Scientist: Which surface does this nanobody cover? Its target is a putative HAD-superfamily hydrolase from Actinomycetes.

Target sequence: MTGALIVFDIDGTLMDHRAAADEALDNFLRLVGTEPTPSLHNLWIRAEREHFTAWRKGKVSFTEQRRLRMADLLKTLGKTIGGEAKLDQLFELYLAEYERAWRAYPDAPPCLVELRSRGFELAALSNGNSRQQDLKLEHIGVREFFSYVLTSDSLGAAKPHREAFDRAAEALSSPSAELTYIGDDVEVDVLAARAAGWHAFHLDRFGTSHVQGRIKSLSELPALLDR

Starting nanobody: QVQLQESGGGLVQAGGSLRLSCAASGFDVEFSIMGWYRQAPGKEREFVAAILILGVTKYADSVKGRFTISRDNAKNTVYLQMNSLKPEDTAVYYCAAHAYGGKFRFAYWGQGTQVTVSS

The predicted pose of the binder on its target:
């Protein structure tokens, strides 16, 4: 009982977040004179996961989670820099490199073209900043496919909280039972969407999931949506 | 507007010292990579020294131990202290700044200051 409206996460689903983050960290480390290493990549991803989770739980603001990520990196590098404004400036340097490194997964544009050609309407729903996510879709060349770009800051609620999906359904003027969500995170995307009454597919690019309704690439998605 | 203004060049005897200054406006030197390059007549511009974000310094082999790059964030100014000068150090010295968030590439240049070392 899927409707005509398909809703996508952005990072990890349409935009190769890990590749962009790794490249951006490499470029940032060069600005500060440090050799990139796999352990620093892992630290950065773990710091993002930890502090982004704290933001989702309301323990810190969006700006504070960014500061904490930068502070973790600097501590590991043996550097001290005082004050929140300096951490913000350093994060802006990383962010500029991250934005330059935005790229679509190769399977995303063909999937979106195919779904539009079949008459589906498309929306994006992501945790994060509305301006950044809109620019991200524009940068990777897929913004034109989306009628709606919904974000946690514009909705006032973040995934996996049920309110995020309920407010998204309201913004889309669609019953939850007619919405389909495509996301790469089992807990934050798939299970949370299903708990809110949406249909959901897990985009499991690395084959590590045992969740029902998984796909390994976006190229599999149009055949499953039947239109 | 990004602007870089060098000063402190001049004529000096071999073995002497000079301190070059680069006053920056339009950005914070603290959050930029700042560098010094030099160009002797008929030669390509060559790297001399850089100070990276968070204070790591880099030097060309030909100046290590003789030149020191530093910055004063409050004055938004970068310095090149040049000691034990040799005639081979004679050149126009340029201050340079890396563009925000870009590749490791200097995007802004001063007009240069002449350093002449007499034997």
């Amino acid at each position: 009982m899927t409707g005509a409206l398909i809703v996508f996460d952005i990072d990890g689903t349409l935009m190769d977040h890990r590749a962009a983050a790794d490249e951006a960290l490499d470029n940032f480390l060069r600005l500060v004179g440090t050799e990139p290493t796999p352990s620093l990549h892992n630290l950065w991803i773990r710091a993002e996961r930890e502090h982004f989770t704290a933001w989702r739980k309301g323990k810190v603001s969006f700006t504070e989670q960014r500061r904490l990520r930068m502070a973790d990196l600097l501590k590991t590098l043996g550097k001290t820099i005082g004050g929140e404004a300096k951490l913000d400036q350093l994060f802006e340097l990383y962010l500029a490199e991250y934005e330059r490194a935005w790229r679509a997964y190769p399977d995303a544009p063909p999937c979106l073209v195919e779904l539009r050609s079949r008459g589906f309407e498309l929306a994006a729903l992501s945790n994060g900043n509305s301006r950044q996510q809109d620019l991200k879709l524009e940068h990777i060349g897929v913004r034109e496919f989306f009628s709606y770009v919904l974000t946690s800051d514009s909705l006032g609620a973040a995934k996996p909280h049920r309110e995020a999906f309920d407010r998204a359904a309201e913004a889309l003027s669609s019953p939850s039972a007619e919405l389909t969500y495509i996301g790469d995170d089992v807990e934050v995307d798939v299970l949370a969407a299903r708990a809110a009454g949406w249909h959901a597919f897990h985009l499991d690019r690395f084959g590590t999931s045992h969740v029902q309704g998984r796909i390994k690439s976006l190229s599999e998605l149009p055949a499953l949506l039947d239109r | 507007q990004v602007q870089l203004q060098e000063s402190g060049g001049g004529l000096v005897q071999a073995g002497g010292s000079l301190r070059l200054s680069c006053a920056a406006s339009g950005f914070d030197v603290e959050f930029s990579i700042m560098g010094w390059y030099r160009q002797a007549p008929g030669k390509e511009r060559e790297f001399v020294a850089a100070i990276l974000i968070l204070g790591v310094t880099k030097y060309a082999d030909s100046v290590k131990g003789r030149f020191t790059i530093s910055r004063d964030n409050a004055k938004n100014t970068v310095y090149l202290q040049m000691n034990s000068l040799k005639p081979e150090d004679t050149a126009v010295y340029y201050c340079a700044a890396h563009a925000y968030g870009g590749k490791f590439r200097f995007a802004y240049w001063g007009q240069g200051t002449q350093v002449t070392v007499s034997s």

Colleague: A mostly helical patch, where the target's hydrophobic L31, V32, L90 and L93 lie beside charged K86, E97 and R100. Numbering runs sequentially along each chain, without an antibody scheme. Every structure and binding effect here is a model's presumably reasonable estimate, not a measurement.

Scientist: In the binder, CDR2's L52 rests on target L31, and CDR3's G102 grazes target E97 and R100. Does L52Q/G102E make a stronger partner?

Colleague: No, a far weaker one is predicted, with no reliable placement. Lost hydrophobic packing or the added charge could be responsible.

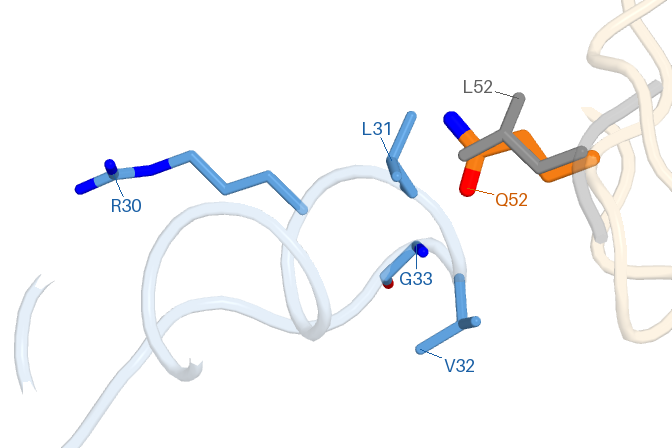
L52Q, old side chain gray and new orange, with target R30, L31, V32 and G33 in blue. The close-ups each come from a single predicted structure, whose polar contacts are dashed; some don't hold up in repeat predictions, and the text doesn't count them.

Scientist: Does L52A/G102S, replacing the same two residues, weaken binding?

Colleague: Yes, predicted binding is weaker. A52 meets target V32 instead, and S102 makes no lasting contact. Binder L54 gains target L74, while binder I53 loses target L93. Alanine may be too small here.

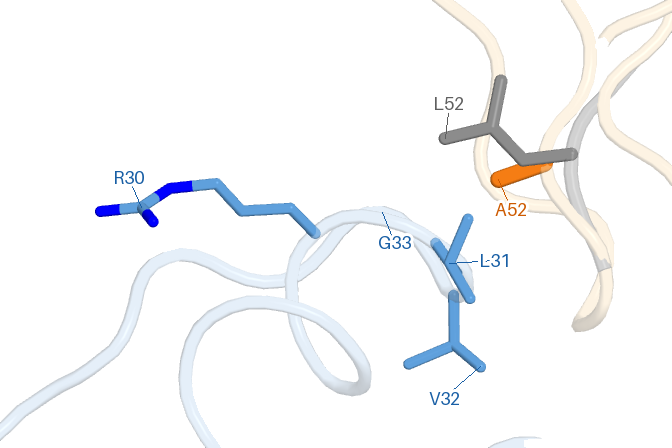
L52A beside target R30, L31, V32 and G33.

Scientist: CDR1's E30 packs and forms a salt bridge with target K86, while CDR3's G101 and G102 skim target E97 and R100. What is the impact of E30D/G101W/G102Q?

Colleague: Computed binding strength decreases. D30 keeps only the bridge, W101 finds no stable partner, and Q102 brushes target A96. Binder I53 loses its packing and backbone hydrogen bond with target L31, possibly the main cost.

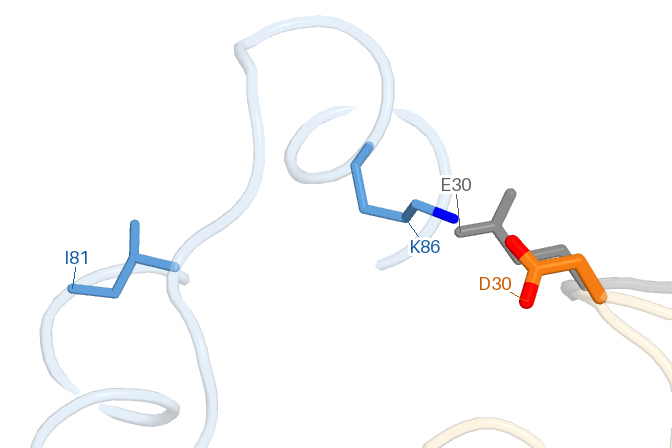
E30D with target I81 and K86.

Scientist: Besides that bond, CDR2's I53 contacts target L31, V32 and L93. Which way does I53M/G101E move binding?

Colleague: Downward, in the prediction. M53 retains target L31 and L93 but loses V32 and the hydrogen bond. E101 holds nothing steadily, and binder L54 leaves target L90. A new salt bridge from binder R105 to target E97 apparently cannot compensate.

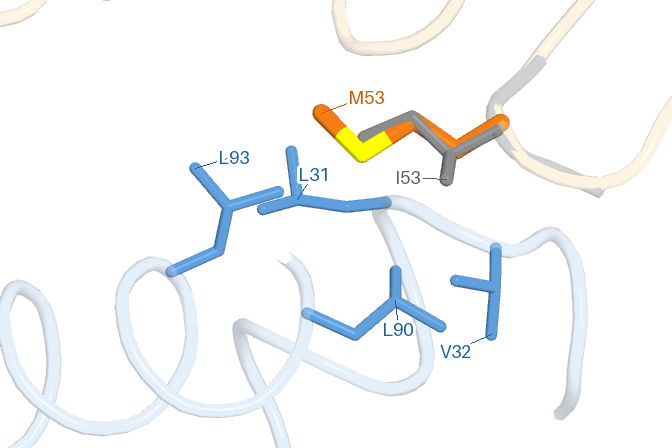
I53M among target L31, V32, L90 and L93.

Scientist: CDR2's L54 lies against target V32, K79 and L90, and L52 against target L31. Would L52R/L54N give a stronger partner?

Colleague: No, a much weaker one is expected, and the model cannot place it confidently. Polar replacements for both leucines probably suit this greasy patch poorly.

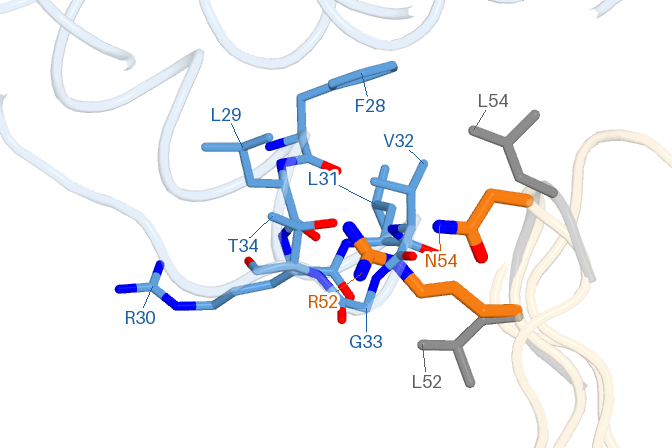
L52R/L54N laid onto the earlier design's pose, near target L31, V32 and G33.

Scientist: CDR3's Y100 leans on target L93, while G102 has only glancing contacts. Does Y100W/G102Y weaken binding?

Colleague: No, modelled binding is about unchanged, so the start remains the current lead. W100 lies on target L31, Y102 grazes target L135, and binder R105 pairs with target E97 but nears positive R100. Gains and losses may cancel.

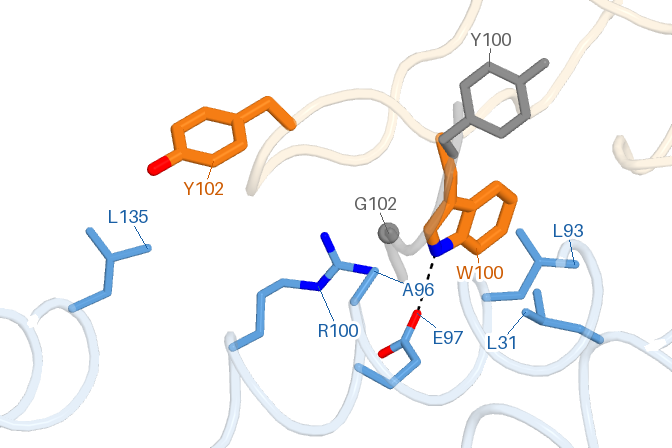
Y100W/G102Y with target L31, L93, E97, R100 and L135.

Scientist: How does L54R/G101E affect binding, replacing the leucine on target V32, K79 and L90 and the glycine near target E97?

Colleague: Predicted strength falls sharply, and no dependable pose emerges. Burying arginine's charge among hydrophobic residues is a plausible cause, though the glutamate may contribute.

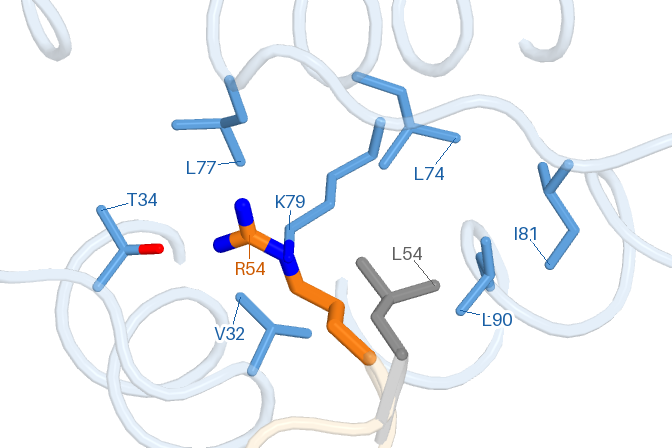
L54R laid onto the earlier design's pose, near target V32, L74, K79 and L90.

Scientist: CDR1's I33 sits against target L31, and G102 skims target E97 and R100. In which direction does I33H/G102D take binding?

Colleague: Steeply downward, the model predicts, leaving no trustworthy contacts to inspect. Histidine may match the leucine poorly, and aspartate may repel the target's nearby glutamates.

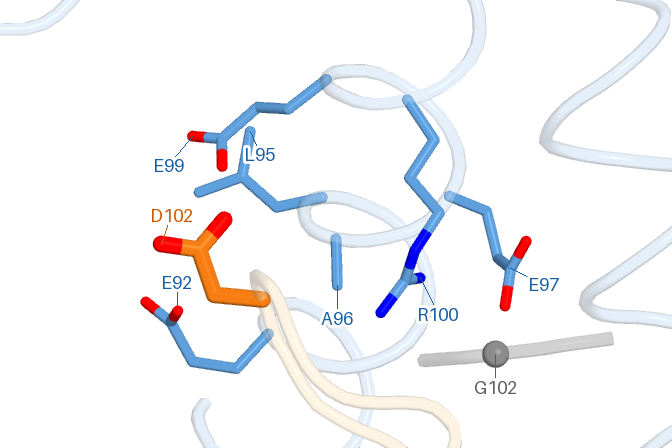
G102D laid onto the earlier design's pose, near target E92, A96, E97 and E99.

Scientist: G102S/F104L changes that glycine and CDR3's F104, which has no lasting target contact. Is this a stronger partner?

Colleague: Yes, it is predicted stronger and becomes the current lead. S102 brushes target E92 and A96, and L104 remains unengaged. Binder E30 loses its salt bridge, and binder R105 approaches the like-charged target R100. These contacts don't explain the gain.

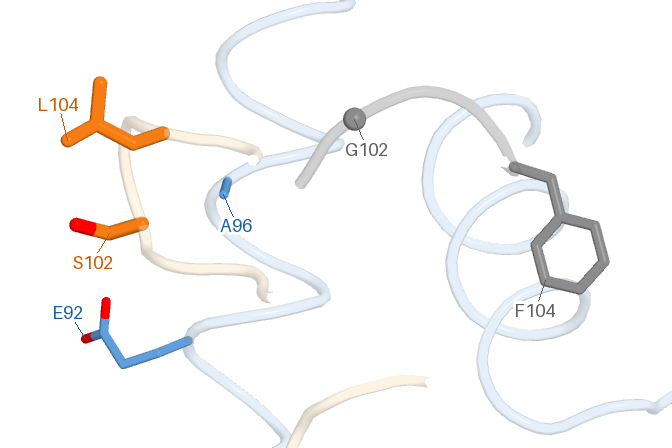
G102S/F104L near target E92 and A96, with the old binder laid onto the new pose.

Scientist: In this lead, L52 rests on target V32, G101 grazes target A96, and CDR3's K103 has no stable partner. Does adding L52F/G101P/K103R weaken binding?

Colleague: No, computed binding strengthens, making this the current lead. F52 spans target L31, V32 and G33, P101 skims target N27, E97 and R100, and R103 stays free. Binder E30 regains its bridge. The ring's wider coverage may help, as may proline stiffening the loop, but neither is isolated.

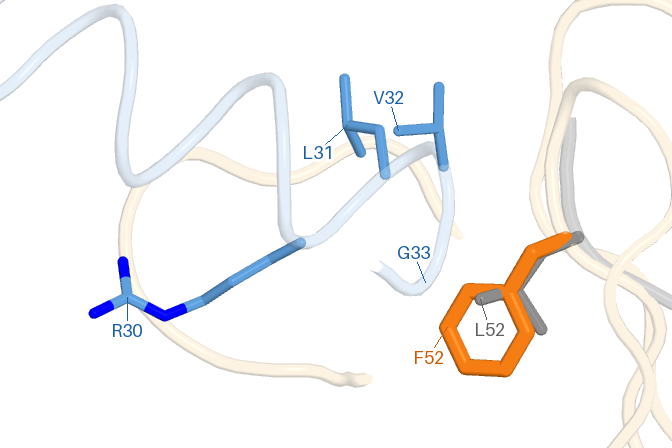
L52F beside target R30, L31, V32 and G33.

Scientist: So E30 pairs with target K86 again, while CDR2's V56 lightly touches target V32, G33 and K79. What does E30K/V56L do?

Colleague: Modelled binding strength decreases. L56 settles on target G33, but K30 only brushes target Q89. Reversing the charge removes the salt bridge, probably outweighing the added packing.

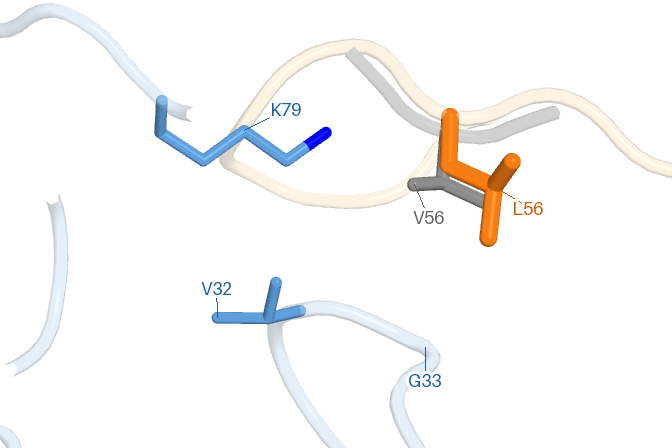
V56L with target V32, G33 and K79.

Scientist: CDR1's D28 grazes target Q89, F52 covers target L31 through G33, and L54 now contacts target V32, K79 and I81. Which way does binding go with D28I/F52Y/L54F?

Colleague: Downward, by prediction. I28 still grazes target Q89, Y52 adds target R30, and F54 meets target V32, L74, K79 and L90. The broader contacts leave the decline unexplained.

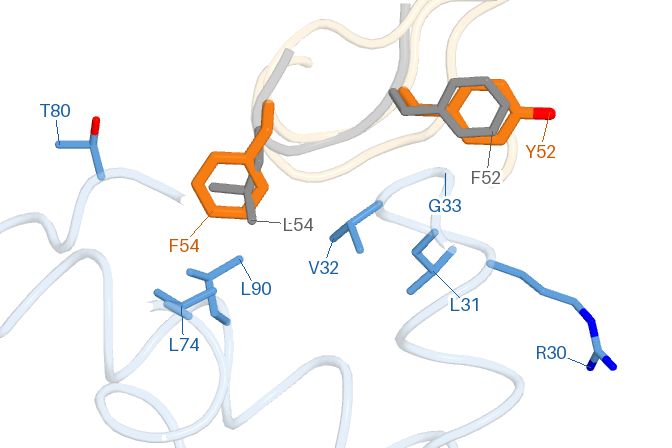
F52Y/L54F with target R30, L31, V32, L74 and L90.

Scientist: E30V/I53F replaces the partner of target K86 and the isoleucine hydrogen-bonded to target L31. Does it bind more strongly than the current lead?

Colleague: No, far more weakly in the model, which finds no convincing pose. Valine cannot form a salt bridge, and phenylalanine might pry the paired backbones apart.

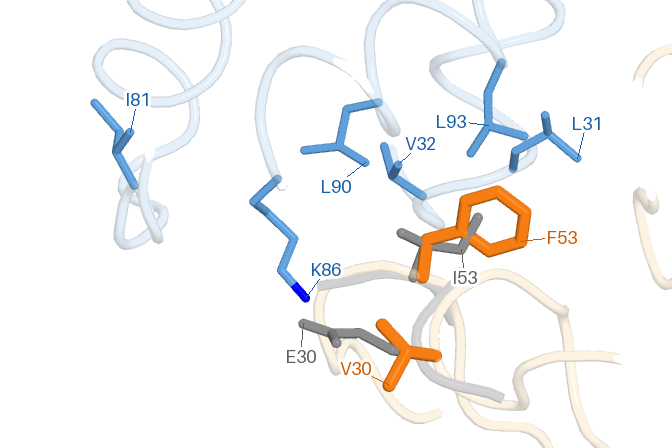
E30V/I53F with target L31, V32, K86, L90 and L93.

Scientist: I33 still touches target L31, and CDR3's H98 has no persistent contact. Does I33V/H98L make a weaker binder?

Colleague: No, a stronger one is predicted, and it becomes the current lead. V33 keeps target L31, which L98 now brushes. Binder Y100 gains target A96, and binder R103 forms salt bridges with target E92 and E99. Together, the substitutions may let CDR3 settle against the helix.

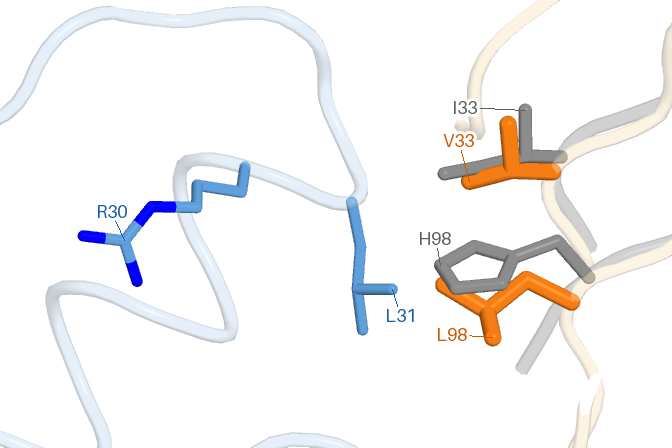
I33V/H98L beside target R30 and L31.

Scientist: CDR1's F31 nestles against target K86, Q89 and L90, with V33 on target L31. What is the effect of F31Y/V33I?

Colleague: Expected binding strength decreases. I33 keeps target L31, but Y31 loses target K86. Binder Y100 loses its packing on target L93 and A96 and a hydrogen bond to target E97. Extra bulk at either position may displace CDR3.

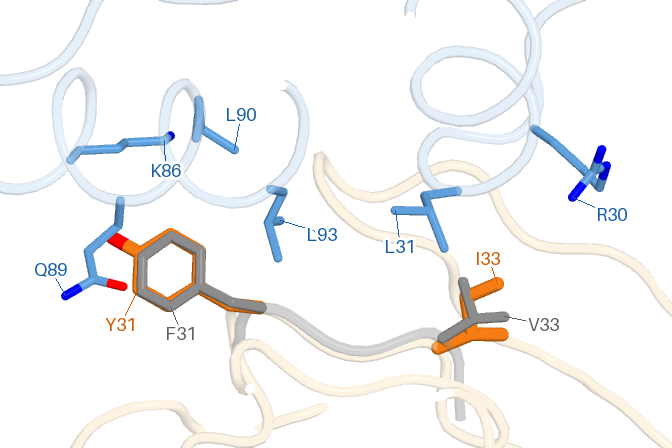
F31Y/V33I with target L31, K86, Q89, L90 and L93.

Scientist: Which design ranks highest overall?

Colleague: The one carrying I33V/L52F/H98L/G101P/G102S/K103R/F104L, predicted to bind far better than the start.

Its sequence is: QVQLQESGGGLVQAGGSLRLSCAASGFDVEFSVMGWYRQAPGKEREFVAAIFILGVTKYADSVKGRFTISRDNAKNTVYLQMNSLKPEDTAVYYCAALAYPSRLRFAYWGQGTQVTVSS

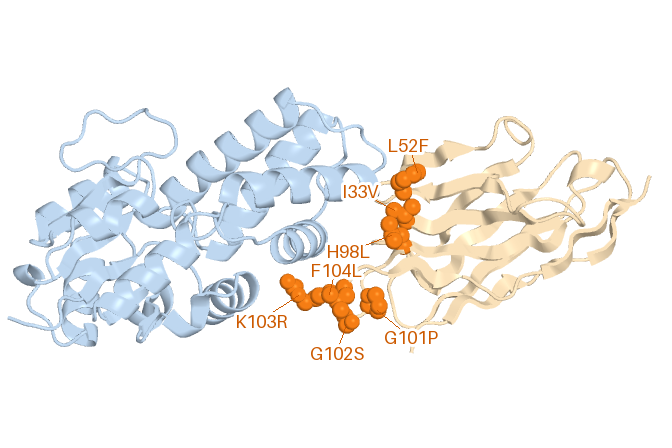
The final complex, target pale blue and binder pale orange, with side chains that differ from the start as orange spheres.

Scientist: What does this target want from a binder?

Colleague: The predictions favor hydrophobic cover for target L31 and V32: a small V33, an aromatic F52, and aliphatic I53 and L54, with I53's backbone bonded to target L31. Binder F31 covers target K86, Q89 and L90. In CDR3, Y100 packs against target L31, L93 and A96 and hydrogen-bonds to target E97, while binder R103 and R105 supply positive charge for target E92, E99 and E97. Glutamate seems worth keeping at binder position 30, although its salt bridge comes and goes.

They disfavor designs with polar or charged residues at binder positions 33, 52 or 54, acidic ones at 101 or 102, or rings at 53 or 54. Because the substitutions come in groups, each single-position preference remains an inference.